# Engineering an antibody Fv against a helix-turn-helix regulator

The target is a helix-turn-helix transcriptional regulator from unclassified Adlercreutzia.

Target sequence: MEERRLIGSRIAFARKAAQLNQAELGREIGVSGQTISNWETARYVPSASDVVALSKTLHCSSDFLLGLSDSFTFTQRNRSSHLR

Starting Fv, numbered sequentially along each chain: VH: EVQLVQSGAEVKKPGSSVKVSCKASGYTFTDYFMHWVRQAPGQGLEWIGYIFPLVGYPKYAQKFQGRVTLTSDKSTSTAYMELSSLRSEDTAVYYCAREKFGADALDVWGQGTTVTVSS VL: DIQMTQSPSSLSASVGDRVTITCRASEHIDNYLSWYQQKPGKVPKLLIYNADNLAEGVPSRFSGSGSGTDFTLTISSLQPEDVATYYCQHTYNLPYTFGQGTRLEIK

A model of the two together, with the target as the first chain:
Amino acid sequence: MEERRLIGSRIAFARKAAQLNQAELGREIGVSGQTISNWETARYVPSASDVVALSKTLHCSSDFLLGLSDSFTFTQRNRSSHLR
Amino acid sequence: EVQLVQSGAEVKKPGSSVKVSCKASGYTFTDYFMHWVRQAPGQGLEWIGYIFPLVGYPKYAQKFQGRVTLTSDKSTSTAYMELSSLRSEDTAVYYCAREKFGADALDVWGQGTTVTVSS
Amino acid sequence: DIQMTQSPSSLSASVGDRVTITCRASEHIDNYLSWYQQKPGKVPKLLIYNADNLAEGVPSRFSGSGSGTDFTLTISSLQPEDVATYYCQHTYNLPYTFGQGTRLEIK
């Protein structure tokens, strides 16, 4: 429950930072907006493949999404110093 | 018990700045967006902006862009709103409000801080 | 910006009446709409989120419906304590604008 809440809040933040609503994010990764809502409310936990899709689409690290790091950085288009 | 307690009323001169604090308790401060909303006397609610305290990533309504700064202090679980270049039309009650987990709705509100800008 | 227009601006109704307040968005906002109640001299209180979900502790006489651009808050049987101003707010995109409010009074 606590871990689910953490992951849910980080998905919501990364989505808003990317300026997407839940329906738009769902379209980007091939799930419904309700599925995004279920993750953000901690009703369900995203699978490992869902986390990979979220990381790629939102351009942020899976470590941030999973609560393993508090550092928020975009992985591709905003980051020359971190990955390059 | 979840609570948002705001700093006291302020009387300010035009052209000055005000900084309102909002201390959170009873929940994990860094897991929730914090919003700021104001209400001028006899008027409706006006959204100012929000911040995510874990990262400090604020967003503002365009009307306030350039005059408002939202910050937070994770160590004290306190959010701040600073509004500069005050005018008489900034006279209002200013609220902090917590975003409900998993929804974009405001489920806990501070008691409000009255800011009066007098000539 | 998306504008939220509430109707009516004010109304009076009797205890026990069914009351309907509407909120119209200037653009489609799916179900990203919430309703708030503000009693005189009090802070706003969340009633409904995501168009039709009742917030915790809110009496079951309150309900929300709608999607897209047209939304409705309904009070099935008006009670004296429901005297308040009601606001809708969208959260589809920034800025998260409120409607202008609907003042509800007891006749």
């Amino acid at each position: 429950m606590e871990e689910r809440r953490l992951i849910g809040s980080r998905i919501a933040f990364a989505r808003k930072a990317a300026q997407l609503n839940q329906a738009e994010l769902g379209r980007e990764i091939g799930v419904s907006g309700q599925t995004i809502s279920n993750w953000e409310t901690a009703r369900y936990v995203p699978s490992a493949s869902d986390v990979v899709a979220l990381s790629k689409t939102l351009h942020c690290s899976s470590d941030f999404l999973l609560g393993l790091s508090d550092s928020f950085t975009f992985t591709q288009r905003n980051r020359s110093s971190h990955l390059r | 018990e979840v609570q948002l307690v705001q700093s006291g009323a302020e009387v300010k001169k035009p052209g000055s700045s005000v900084k309102v604090s909002c201390k959170a308790s009873g929940y994990t401060f860094t897991d929730y967006f914090m919003h700021w909303v104001r209400q001028a006397p006899g008027q409706g609610l006006e959204w100012i902006g929000y911040i995510f305290p874990l990262v400090g990533y604020p967003k503002y309504a365009q009307k306030f862009q350039g005059r408002v700064t939202l910050t937070s202090d994770k160590s004290t679980s306190t959010a701040y709103m600073e509004l500069s270049s005050l005018r008489s039309e900034d006279t209002a009650v200013y609220y902090c409000a917590r975003e409900k987990f998993g929804a974009d709705a405001l489920d806990v509100w501070g008691q409000g801080t009255t800011v009066t800008v007098s000539s | 910006d998306i504008q939220m227009t509430q109707s009516p601006s004010s109304l009076s109704a009797s205890v026990g009446d069914r009351v309907t307040i509407t909120c119209r968005a200037s653009e489609h906002i799916d179900n990203y709409l919430s309703w708030y109640q503000q009693k005189p001299g009090k802070v706003p209180k969340l009633l409904i989120y995501n168009a039709d979900n009742l917030a915790e502790g809110v009496p079951s006489r309150f309900s929300g419906s709608g999607s897209g651009t047209d939304f409705t808050l309904t009070i099935s049987s008006l009670q004296p304590e429901d005297v308040a101003t009601y606001y809708c707010q969208h959260t589809y995109n920034l800025p998260y604008t409120f409607g202008q409010g609907t003042r509800l009074e007891i006749k």

All structures and binding outcomes here are computational predictions, not assay results.

## The first loop of each chain

Round 1 introduces H:D31M + H:Y32W (H: and L: mark the binder's heavy and light chains; target residues have no prefix), and predicted association improves greatly. H:Asp31 only grazes the target, whereas H:Met31 lies against Arg5 and Leu6 and hydrogen-bonds to Ser9 through its backbone. H:Trp32 gives up the tyrosine's hydrogen bond to Arg5, and nearby H:Phe33 gains contact with Ala12. Better nonpolar packing along the helix may explain the gain, although neither substitution is tested alone. This variant becomes the current lead.

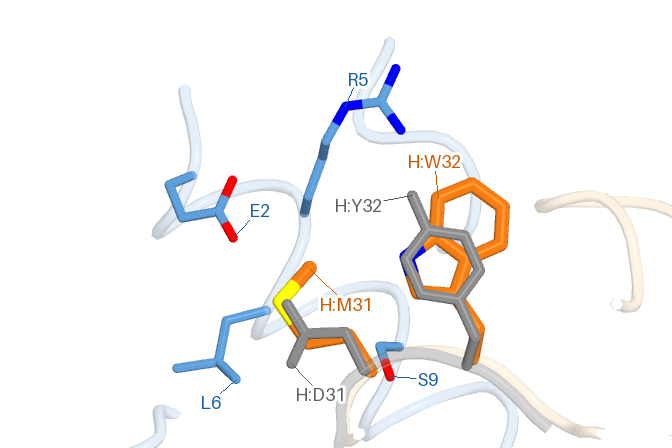
H:D31M + H:Y32W near Arg5, Leu6 and Ser9, with old side chains gray, new ones orange and target residues blue. The close-ups each come from a single predicted structure, whose polar contacts are dashed; a bond that most other predictions lack is treated as absent in the text.

Round 2 makes one change, L:D30W, and the predicted outcome is a steep decline in binding. L:Asp30 brushes Ala23, while the tryptophan finds no stable partner. Elsewhere, H:Leu54 loses Asp70 and H:Tyr57 gains Phe74. These shifts hardly explain so large a loss, and the aspartate stays.

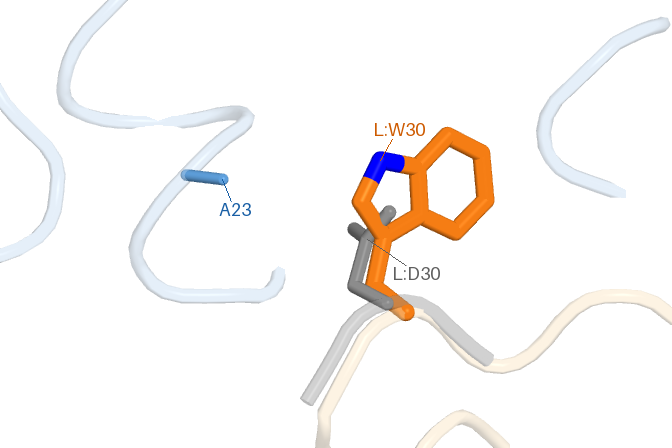
L:D30W shown with target Ala23.

## Around Phe13 and Arg5

For the round 3 variant, H:T30S + H:F52Y + H:Y57V, computed affinity declines. H:Tyr52 keeps the contact with Phe13 and adds hydrogen bonds to Ser9, while H:30 stays off the target with either residue. H:Val57, however, reaches only Phe13, where tyrosine also covers Ala17 and Phe72. Lost packing may outweigh the new bonds, and the current lead stands.

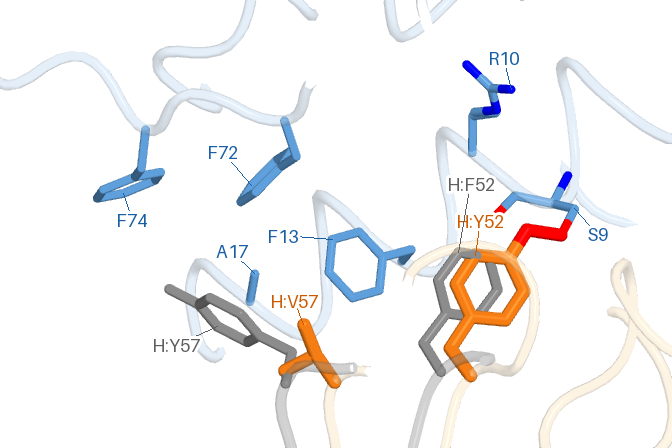
H:F52Y + H:Y57V with Ser9, Phe13, Ala17 and Phe72.

In round 4, H:F33V is predicted to weaken binding severely. H:Phe33 rests against Ala12, Phe13 and Lys16, and with valine there the model cannot place the binder reliably. A short, branched side chain probably cannot span this stretch of helix, so phenylalanine is retained.

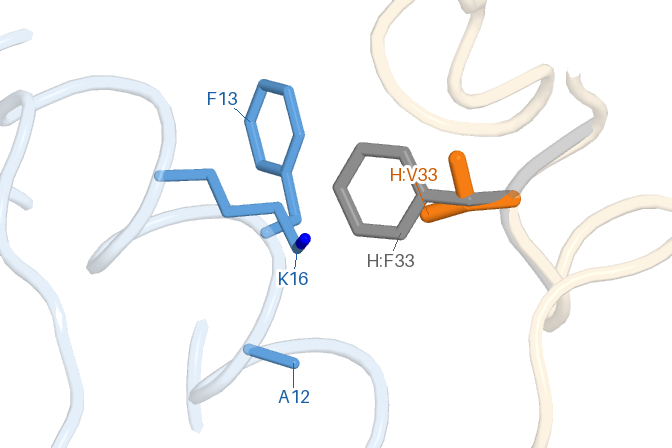
H:F33V laid onto the earlier design's pose, beside Ala12, Phe13 and Lys16.

With H:F52I + H:F101Q in round 5, modelled association deteriorates sharply. In the current lead, H:Phe52 meets Phe13 and H:Phe101 lies along Arg5. Removing both rings leaves no dependable bound structure, and this round alone cannot say which matters more. The pair is discarded.

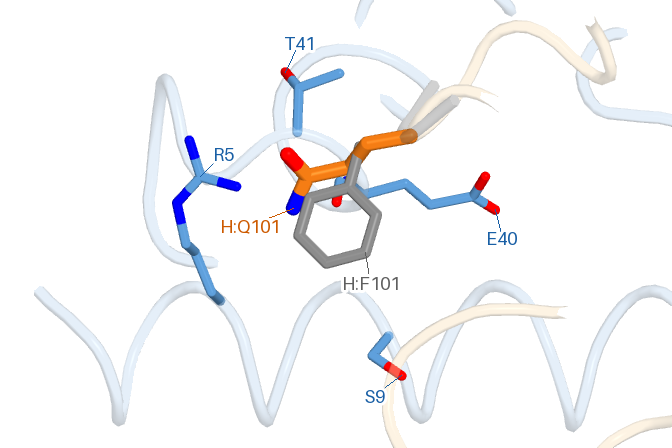
H:F101Q laid onto the earlier design's pose, among Arg5, Ser9, Glu40 and Thr41.

Round 6 brings H:Y57F + H:F101Q, and the predicted outcome is an improvement. H:Phe57 keeps Phe13 and Ala17 but loses Phe72. H:Gln101 trades packing against Arg5 for glancing contact with Arg5, Ser9, Glu40 and Thr41, and H:Met31 loses its bond to Ser9. The contacts do not explain the gain, though each new side chain plausibly matches the polarity of its surroundings. Both enter the current lead. Since glutamine is tolerated here, H:F52I looks the likelier culprit in round 5.

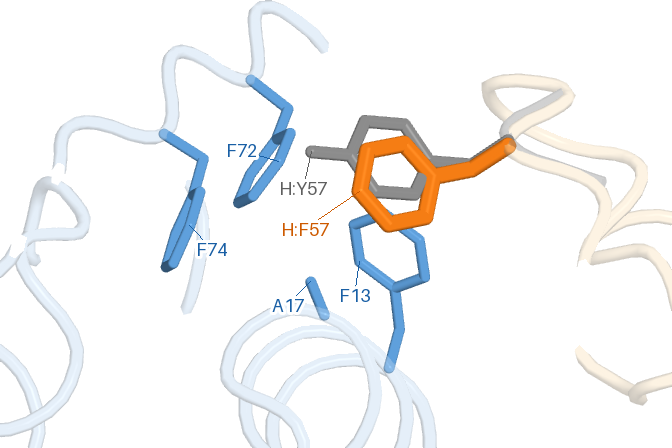
H:Y57F with Phe13, Ala17, Phe72 and Phe74.

For the round 7 variant, H:F52L + H:Q101Y + L:D30V, expected affinity falls steeply. H:Phe52 sits against Ser9 and Phe13 in the current lead, while the other two positions touch only lightly. The variant yields no trustworthy complex and is dropped. Losing the ring at H:52 is again a suspect, though still not isolated.

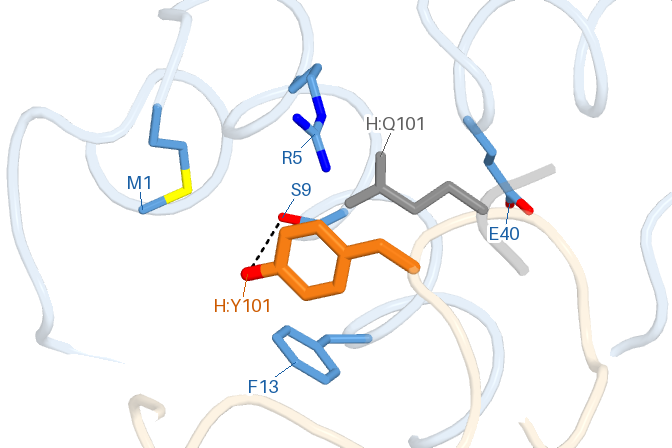
H:Q101Y with Arg5, Ser9, Phe13 and Glu40.

## The third heavy-chain loop and its neighbours

In round 8, H:D104E is predicted to strengthen binding. Both acids form salt bridges with Arg15 and Lys16, but glutamate also packs against Lys16. Its extra methylene probably lets it lie along the lysine while keeping the charges paired. The substitution is carried forward.

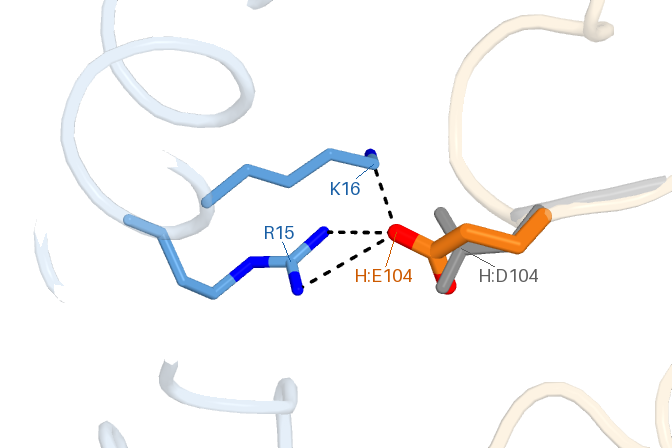
H:D104E beside Arg15 and Lys16.

With H:K100A in round 9, computed association deteriorates. Neither residue makes lasting contact with the target. Elsewhere, H:Met31 regains its bond to Ser9 and H:Gln101 bonds to the Arg5 backbone, while H:Val55 loses Phe72. These mixed changes offer no clear cause, and the current lead is unchanged.

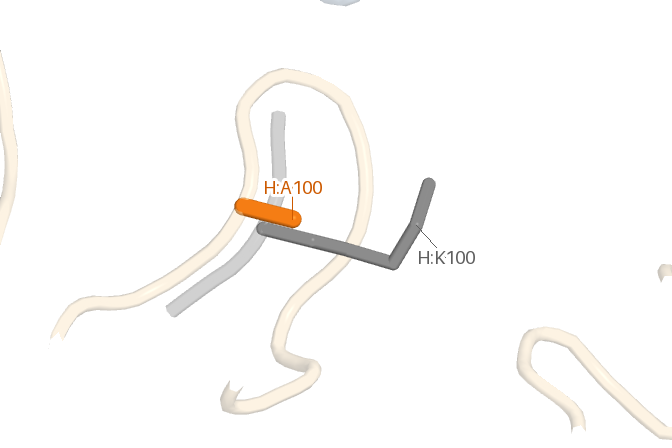
H:K100A, with no target residue near enough to draw.

Round 10 combines H:W32H + H:P58T + H:K100A, and the predicted outcome is better binding. Histidine skims Arg5 as tryptophan does, and the other two positions remain without steady contacts. The two hydrogen bonds gained in round 9 reappear, joined by one from H:Gln101 to the Glu40 backbone, while H:Val55 loses Phe64 and Phe72. The benefit may be indirect, through loop positioning. All three substitutions join the current lead, showing that one unfavorable alone can belong to a favorable combination.

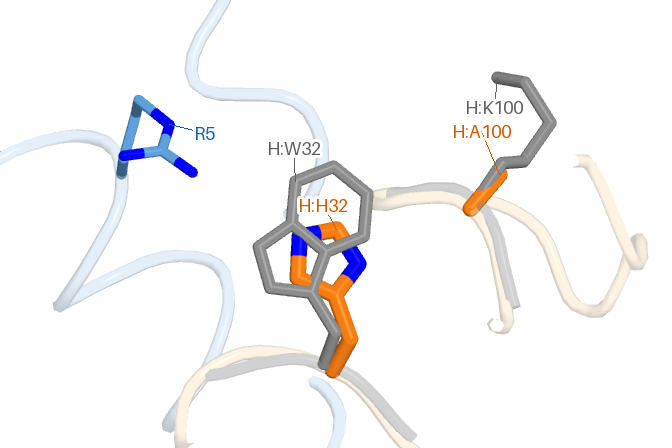
H:W32H + H:K100A shown with Arg5.

For the round 11 variant, H:T28D + H:G102T, modelled affinity declines. H:28 engages nothing before or after. The H:Gly102 backbone hydrogen-bonds to Gln22 and Ser37, whereas threonine merely brushes Thr41, and L:Tyr32 loses its packing against Ala23. Glycine may allow a close approach that a side chain obstructs. Although H:Glu104 no longer sits near the like-charged Glu40, the variant is set aside.

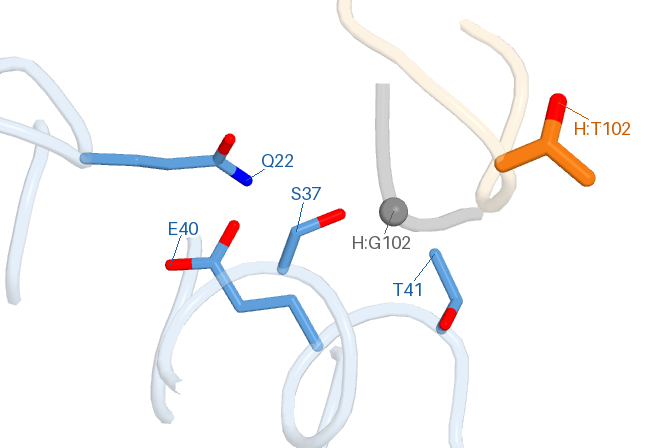
H:G102T among Gln22, Ser37, Glu40 and Thr41.

In round 12, H:M31K + H:V55E + H:G102H is predicted to weaken binding greatly. No reliable bound arrangement emerges, so only the old contacts offer clues. Charges replace the nonpolar side chains that meet Leu6 and Phe13, and a bulky ring replaces the glycine bonded to Gln22 and Ser37. Any of these could contribute, and none is kept.

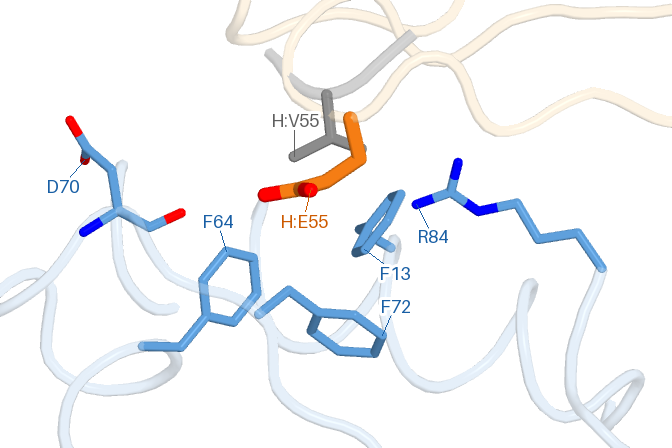
H:V55E with Phe13, Phe64, Asp70 and Phe72.

With H:V55E + H:E104Q in round 13, predicted association deteriorates sharply. H:Gln104 offers a hydrogen bond to Arg15 in place of the salt bridges to Arg15 and Lys16. H:Glu55 still meets Phe13, but brings charge to a nonpolar surface. Meanwhile H:Leu54 loses Arg10 and H:Phe57 gains Lys16. Both substitutions are plausibly costly, and the current lead remains.

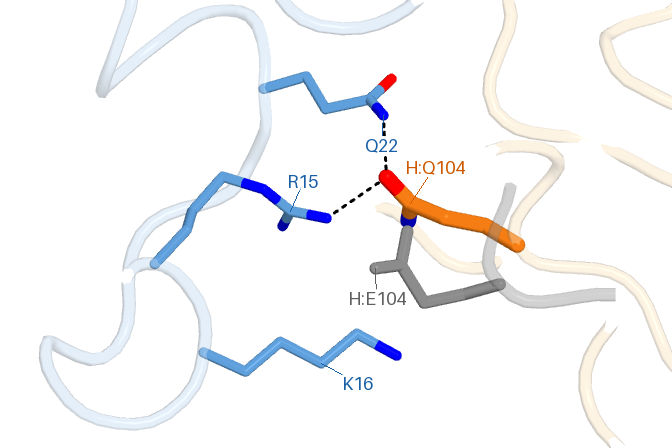
H:E104Q beside Arg15, Lys16 and Gln22.

## The rim and the second heavy-chain loop

Round 14 makes the single change H:T28N, and predicted binding is about the same. Neither side chain holds on to the target, consistent with a peripheral position. Threonine stays.

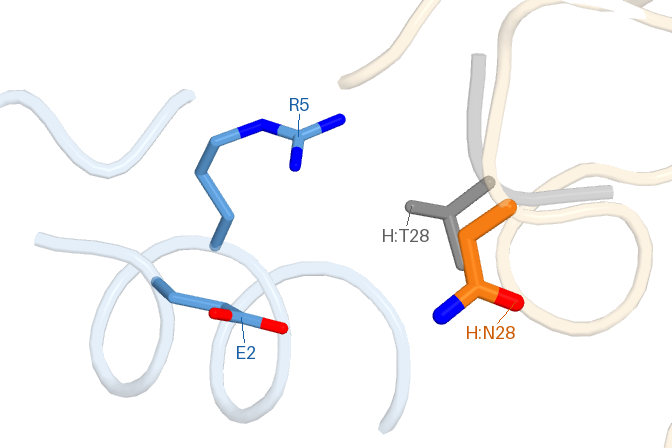
H:T28N shown with Glu2 and Arg5.

For the round 15 variant, H:Y50P + H:F57W + H:K59S, computed affinity holds roughly steady. Proline loses the tyrosine's packing against Lys16, serine loses a faint touch on Gln19, and tryptophan covers Phe13 and Ala17 as phenylalanine does. The effects may be small or may cancel, and the variant is not adopted.

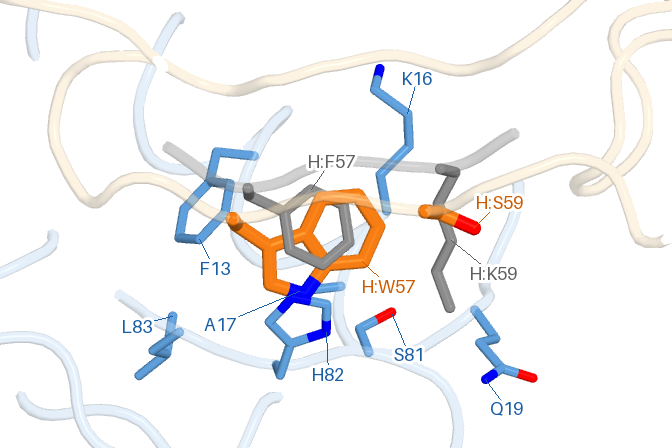
H:F57W + H:K59S with Phe13, Lys16, Ala17 and Gln19.

## The whole interface

The best design is the round 10 variant, predicted to bind far better than the start, with a confidently modelled interface. It carries H:D31M + H:Y32H + H:Y57F + H:P58T + H:K100A + H:F101Q + H:D104E.

Final sequence: VH: EVQLVQSGAEVKKPGSSVKVSCKASGYTFTMHFMHWVRQAPGQGLEWIGYIFPLVGFTKYAQKFQGRVTLTSDKSTSTAYMELSSLRSEDTAVYYCAREAQGAEALDVWGQGTTVTVSS VL: DIQMTQSPSSLSASVGDRVTITCRASEHIDNYLSWYQQKPGKVPKLLIYNADNLAEGVPSRFSGSGSGTDFTLTISSLQPEDVATYYCQHTYNLPYTFGQGTRLEIK

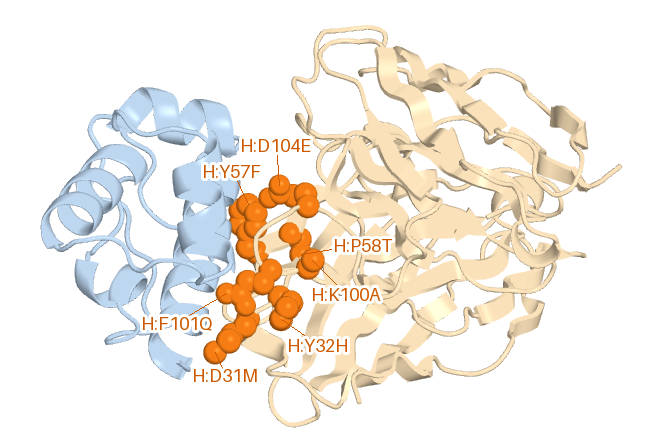
The final complex, with the target pale blue, the binder pale orange and side chains that differ from the start as orange spheres.

The predictions favor a nonpolar cluster around target Phe13: phenylalanine at H:33 and H:52, an aromatic ring at H:57 and valine at H:55, with H:Leu54 reaching Arg10 and Phe64. Beside Arg5 and Leu6, they favor designs with methionine at H:31. The basic patch calls for acids, with H:Glu99 pairing with Lys16 and glutamate preferred to aspartate at H:104 for Arg15 and Lys16. Hydrogen bonds from H:Gln101, H:Gly102, L:Tyr32 and L:Tyr92 complete the interface.

The clearest changes to avoid, each tested alone, are valine at H:33 and tryptophan at L:30, while alanine at H:100 fares well only in combination. Rounds with several substitutions also argue, less directly, against aliphatic residues at H:52, a negative charge at H:55, a side chain at H:102 and loss of the charge at H:104.